Target, the RNA-binding protein Hfq (Terrabacteria group): MKASYNIQDHFLNQLRKEMVPTTVFLVSGFQIRGVIKSFDNFTVIVESEGRQQLIYKHAISTFSPARNVTLYEPDAVEVTEG

Starting antibody Fv: VH: EVQLQESGAELMKPGASVKISCKATGYTYTNVFNEWIKQRPGHSLEWIGEIFLNKGYTYYNEKVKGKVTFTADASSNTAYMQLSSLTSEDSAVYYCARKYQGKMYWGQGTTLTVSS VL: DIELTQSPATLSVTPGDSVSLSCRASQSVRINLHWYQQKSHESPRLLIKYANRLQSGIPSRFSGSGSGTDFTLSINSVETEDFGVYFCQQTNNYPITFGGGTKLDIK

The site comprised strands and loops of Hfq, with VH facing P21, R33, V35 and the stretch from E47 to R51, and VL facing F30 and Q31. Antibody residues are prefixed VH or VL, unprefixed residues belong to Hfq, and numbering is sequential along each chain. All structures and binding effects here were computed, not measured.

The first mutant was VH Y57I/VL I31P. VH Y57, in CDR-H2, had hydrogen-bonded to the E18 backbone and rested against P21 and R67; VL I31, in CDR-L1, had no steady contact. When the pair was modeled, the complex was stabilized. The isoleucine kept only the packing, while the proline met G29 and F30, and VL N32 and VL N92 gained hydrogen bonds to G29 and Q31, respectively. Proline may have stiffened its loop in a useful shape. This mutant became the template, the basis for further changes.

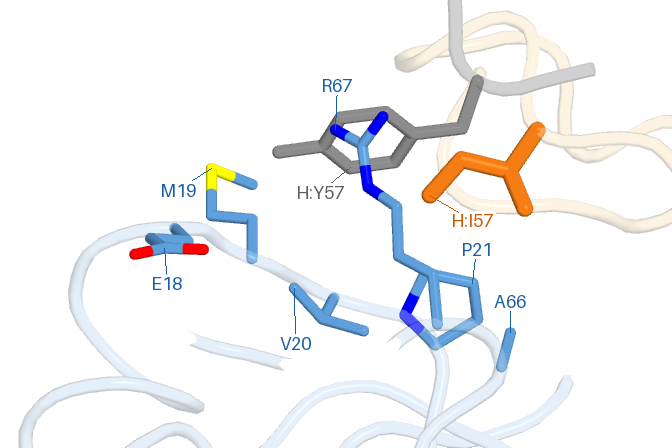
VH Y57I near E18, P21 and R67, with the old side chain gray, the new one orange and target residues blue. The close-ups each come from a single predicted structure, whose polar contacts are dashed; the discussion ignores those that don't recur across predictions.

In VH Y29F/I57Y, VH Y29 of CDR-H1 had hydrogen-bonded to E47 and the G50 backbone, and VH I57 had touched P21 and R67. Predicted binding deteriorated. The E18 bond returned, but phenylalanine lay against E47 and G50 without bonding, perhaps a poor match for this polar patch.

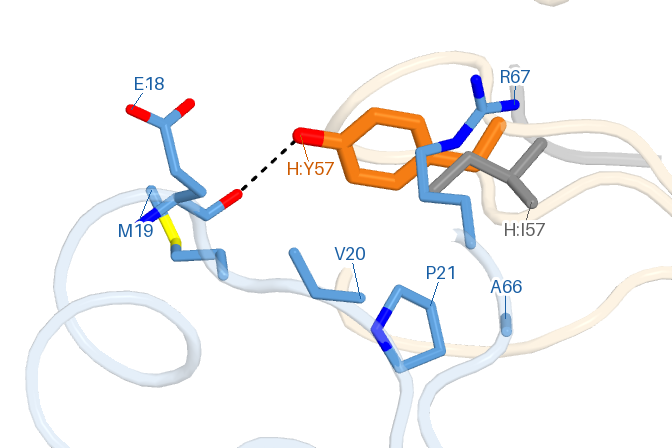
VH I57Y near E18, P21 and R67.

VH N34S/VL P31I changed an asparagine with no steady contact and the proline against G29 and F30. With these changes, the modeled complex was much weaker. Serine made no contact, isoleucine reached only F30, and VH Y29 lost its bond to G50. A looser CDR-L1 or an indirect effect of the serine could have been responsible.

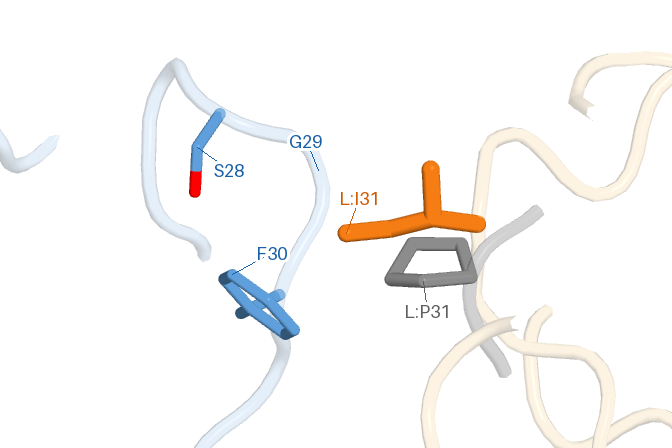
VL P31I near G29 and F30.

In VH F33Y/N54A, the phenylalanine had lain against P21 and R33, and the asparagine had grazed M19. This mutant was expected to bind more tightly than the template, and replaced it. Tyrosine kept only R33, alanine had no steady contact, and VH K55 came near the similarly charged R67. These contacts did not explain the gain.

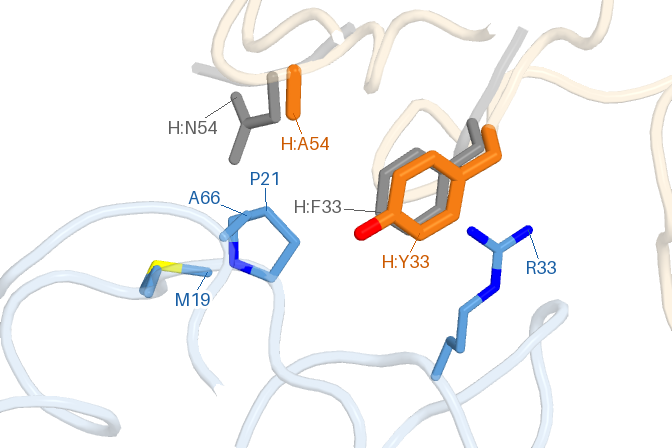
VH F33Y/N54A near M19, P21 and R33.

VL Y50F/Q55E altered CDR-L2, where the tyrosine had touched F30 and the glutamine had no lasting contact. Put simply, the Fv was predicted to stick less tightly. Phenylalanine still met F30 and glutamate found no partner; CDR-L1 gained some packing, while VH Y29 left E49. Either the missing hydroxyl or the added charge may have mattered.

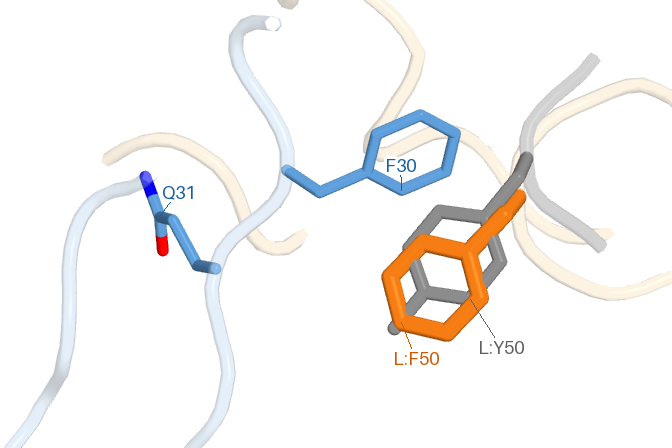
VL Y50F near F30 and Q31.

VH Y29F/Y33F/K99R was combined with VL P31L. The old residues had contacted, in order, the E47–G50 stretch, R33, E49, and G29 with F30. The combination was notable for greatly impairing computed binding. VH F33 regained P21, and VH R99 formed a salt bridge with E49, though close to the positive R33. VH F29 lacked the tyrosine's hydrogen bonds and VL L31 missed G29, but no single cause could be isolated.

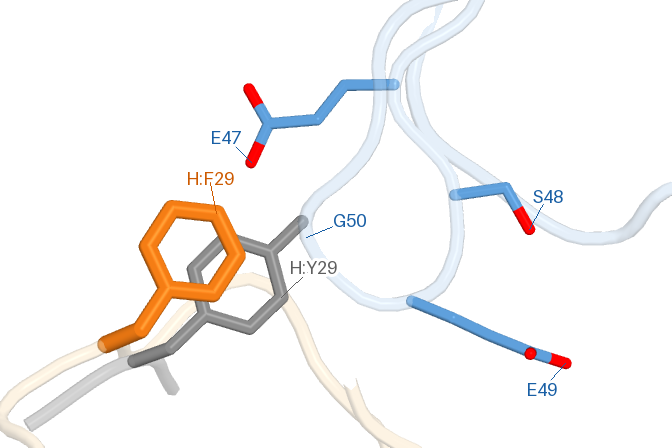
VH Y29F near E47, E49 and G50.

Another mutant joined VH Y29F/F52Y/K55R to VL P31A. Besides the contacts of VH Y29 and VL P31, this involved VH F52, against P21 and V35, and VH K55, against M19 and bonded to the E18 backbone. In the model, the complex was strongly destabilized. No reliable pose emerged, so new contacts could not be assigned.

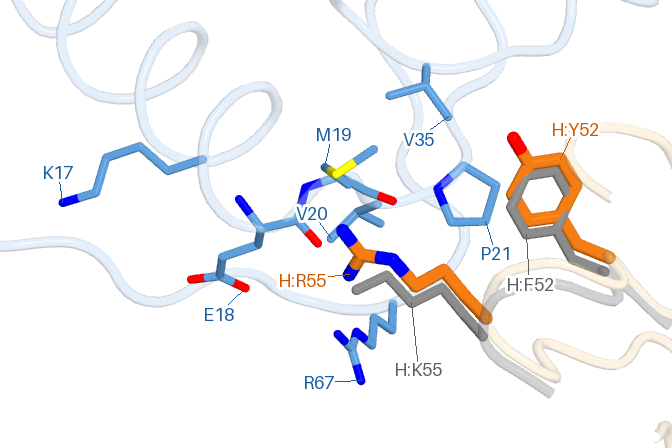
VH F52Y/K55R laid onto the template's pose, near E18, M19, P21 and V35.

VL P31H/R53F replaced two residues that had both touched F30. Predicted binding deteriorated sharply. Histidine kept F30 but not G29, and phenylalanine made no steady contact. The added rings apparently could not make up for the proline's rigidity or the arginine's reach.

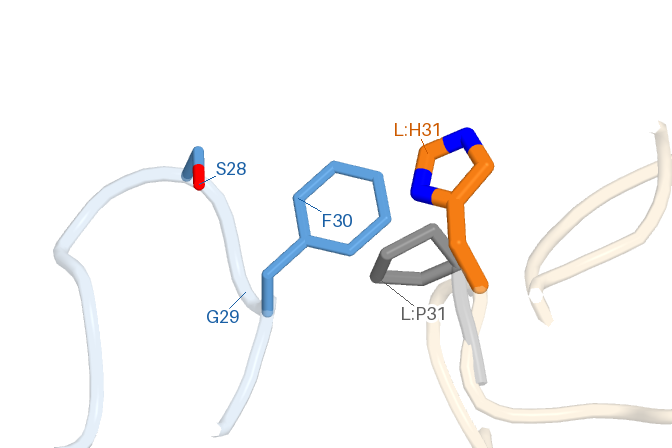
VL P31H near G29 and F30.

VH Y29F/VL Y50S removed one tyrosine bonded to E47 and G50 and another resting on F30. With both changes, the computed complex was weaker. Serine still touched F30, and VH N31 gained a bond to E47, but VH F29 made no hydrogen bonds and lost E49. An apolar ring beside glutamates, or less surface against F30, may have been the cost.

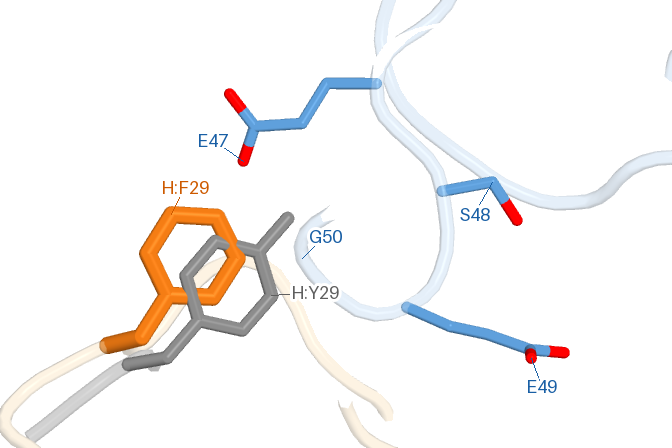
VH Y29F beside the E47–G50 stretch.

In VH F52L/Q101G, the phenylalanine had covered P21 and V35, while the CDR-H3 glutamine had touched G50 and R51 and shared a backbone hydrogen bond with E49. This mutant was expected to bind far more weakly than the template. Its placement was uncertain, but leucine might have covered the hydrophobic patch less well, and glycine might have loosened CDR-H3.

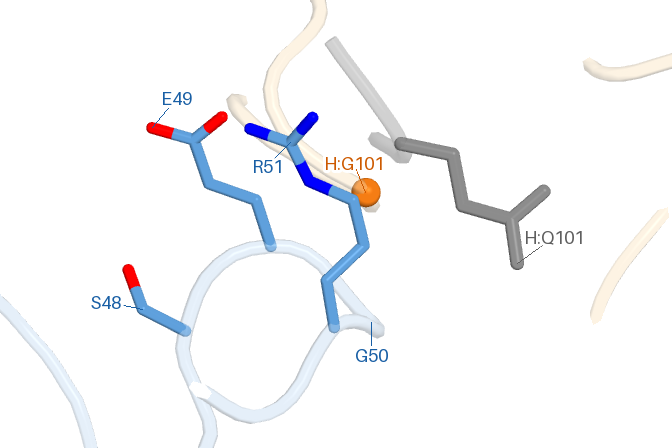
VH Q101G laid onto the template's pose, near E49, G50 and R51.

VH E50P/G102K changed a glutamate salt-bridged to R33 and a glycine that had brushed E49 and R51. In short, the Fv was predicted to stick much less tightly. No dependable pose was found. Proline could not supply the salt bridge, and lysine may have crowded CDR-H3.

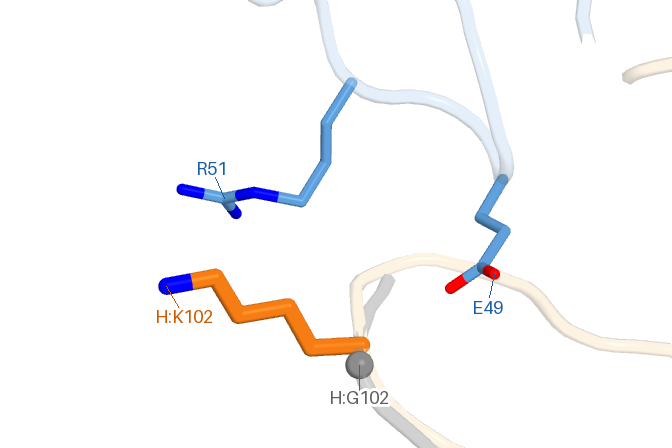
VH G102K near E49 and R51.

In VL Y50F/Y94G, the first tyrosine had leaned on F30 and the second, in CDR-L3, had hydrogen-bonded to R33. This pair merited attention because it severely impaired modeled binding. The Fv could not be placed with confidence; glycine possibly left a gap beside R33 or made the loop too flexible.

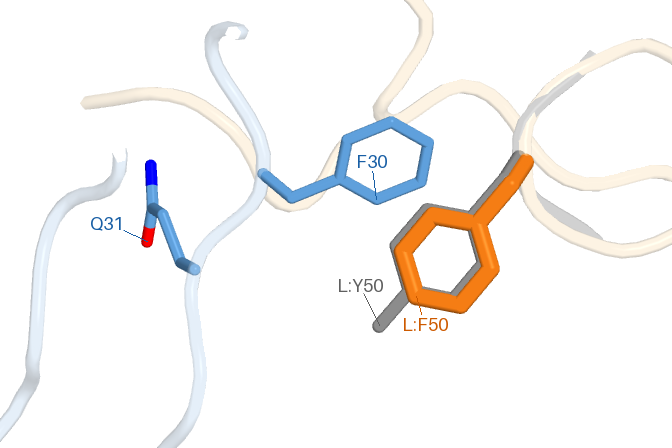
VL Y50F laid onto the template's pose, near F30 and Q31.

VH Y29F/V32T/Y33F was paired with VL P31I. The tyrosines had engaged the E47–G50 stretch and R33, the proline G29 and F30, and the valine nothing steadily. When modeled, the complex was greatly destabilized. VH F29 kept its packing without hydrogen bonds, VH T32 made no contact, and VH F33 regained P21. VL I31 reached both G29 and F30, suggesting that any advantage of proline lay more in loop shape than in those contacts.

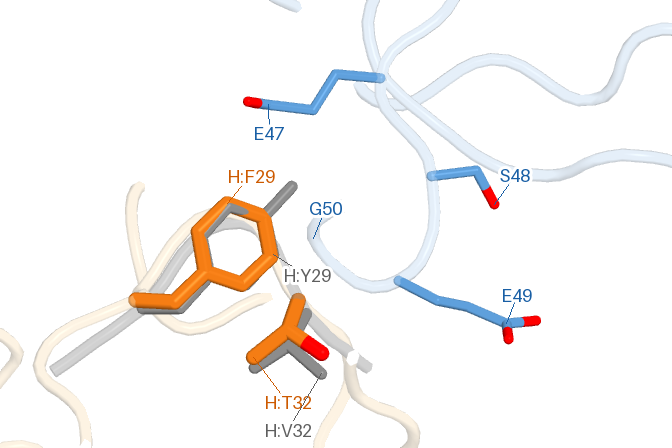
VH Y29F/V32T near E47, E49 and G50.

VH Y29V/Y100W replaced two tyrosines that had touched G50, the first also bonding to it and to E47. Computed binding deteriorated greatly, and no trustworthy pose remained. Valine may have been too short and apolar for this stretch, or tryptophan too bulky.

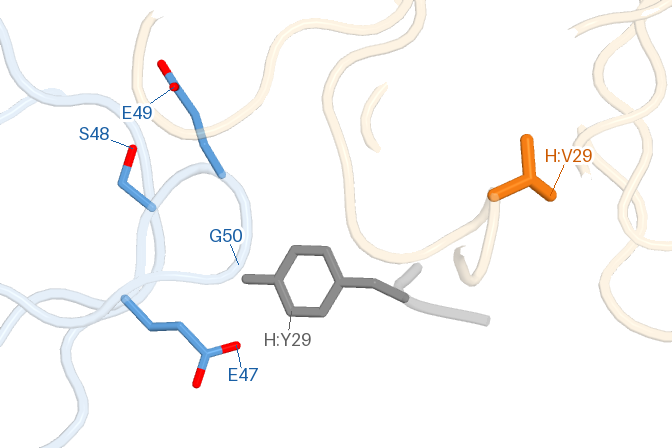
VH Y29V laid onto the template's pose, near E47, E49 and G50.

In VH Y33K/VL Y50E, the tyrosines had lain against R33 and F30, respectively. With these changes, the predicted complex was far weaker. The pose was unresolved, but lysine could have repelled R33, and glutamate would be a poor partner for the hydrophobic F30.

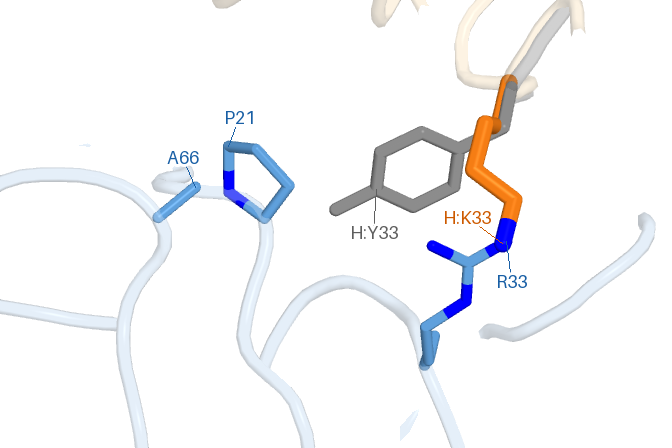
VH Y33K laid onto the template's pose, near P21 and R33.

VH Y29H/Y33F was combined with VL R30L/Y94K. VH Y29 had bonded to E47 and G50, VH Y33 had touched R33, VL Y94 had hydrogen-bonded to R33, and VL R30 had no steady contact. This mutant was expected to bind more tightly, and became the template. Histidine touched only G50, phenylalanine regained P21, leucine made no contact, and lysine sat near the like charge of R33. VH N31 bonded to E47, and VH Y100 and the VH G102 backbone engaged E49, although VH Q101 left R51. A closer fit of CDR-H3 to E49 may have offset the lost tyrosine bonds, but no single change could be credited.

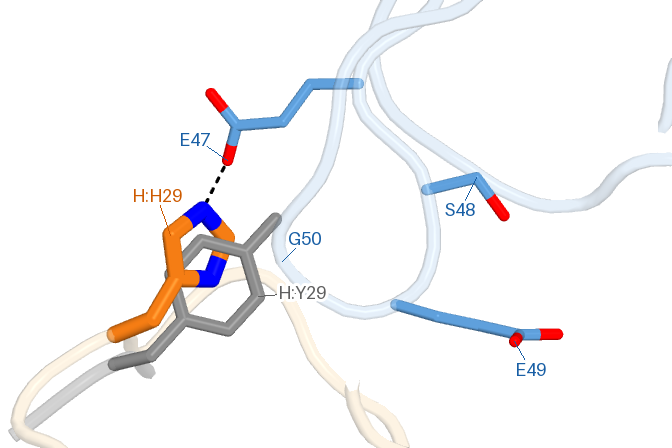
VH Y29H near E47, E49 and G50.

VH F33L/F52Y altered two rings that had shared P21, the first also touching R33 and the second V35. Put simply, the Fv was predicted to stick far less tightly. No convincing pose was obtained; losing one ring or adding a hydroxyl to the other may have spoiled the fit around P21.

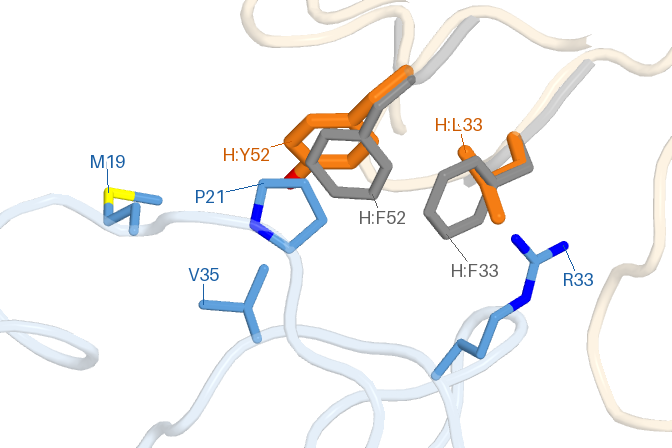
VH F33L/F52Y laid onto the template's pose, near P21, R33 and V35.

The best design overall carried VH Y29H/N54A/Y57I and VL R30L/I31P/Y94K, and was predicted, with a confident pose, to bind far better than the starting Fv: VH: EVQLQESGAELMKPGASVKISCKATGYTHTNVFNEWIKQRPGHSLEWIGEIFLAKGITYYNEKVKGKVTFTADASSNTAYMQLSSLTSEDSAVYYCARKYQGKMYWGQGTTLTVSS VL: DIELTQSPATLSVTPGDSVSLSCRASQSVLPNLHWYQQKSHESPRLLIKYANRLQSGIPSRFSGSGSGTDFTLSINSVETEDFGVYFCQQTNNKPITFGGGTKLDIK

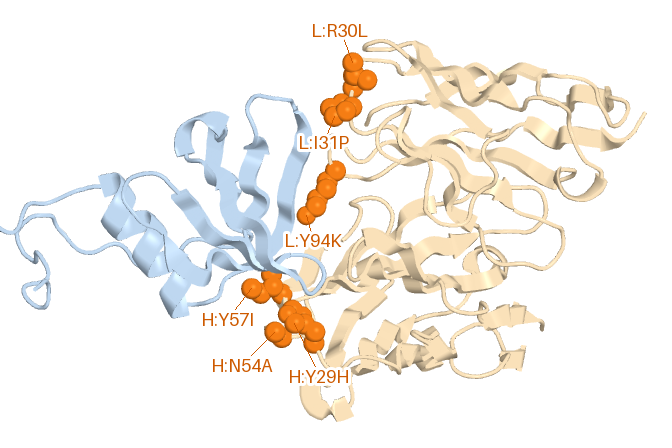
The whole final complex, with Hfq pale blue, the Fv pale orange and side chains that differ from the start as orange spheres.

The predictions favored hydrophobic cover for P21 and V35, with phenylalanine at VH 52, an aromatic ring at VH 33 and isoleucine at VH 57, alongside the acidic VH E35 and VH E50 paired with R33. The E47–G50 stretch was held by VH N31, VH K99, VH Y100 and backbone hydrogen bonds from VH Q101 and VH G102, with a polar ring, histidine or tyrosine, preferred at VH 29. Around G29 and F30, the models favored proline at VL 31, supported by VL N32, VL Y50 and VL R53.

Predicted binding fell in every mutant that replaced VL P31, VL Y50 or VH F52, put phenylalanine or valine at VH 29, or removed the ring at VH 33. Mutants carrying VH E50P/G102K, or glycine at VH 101 or VL 94, were also disfavored. Because changes always came in groups, each single-position preference remained an inference.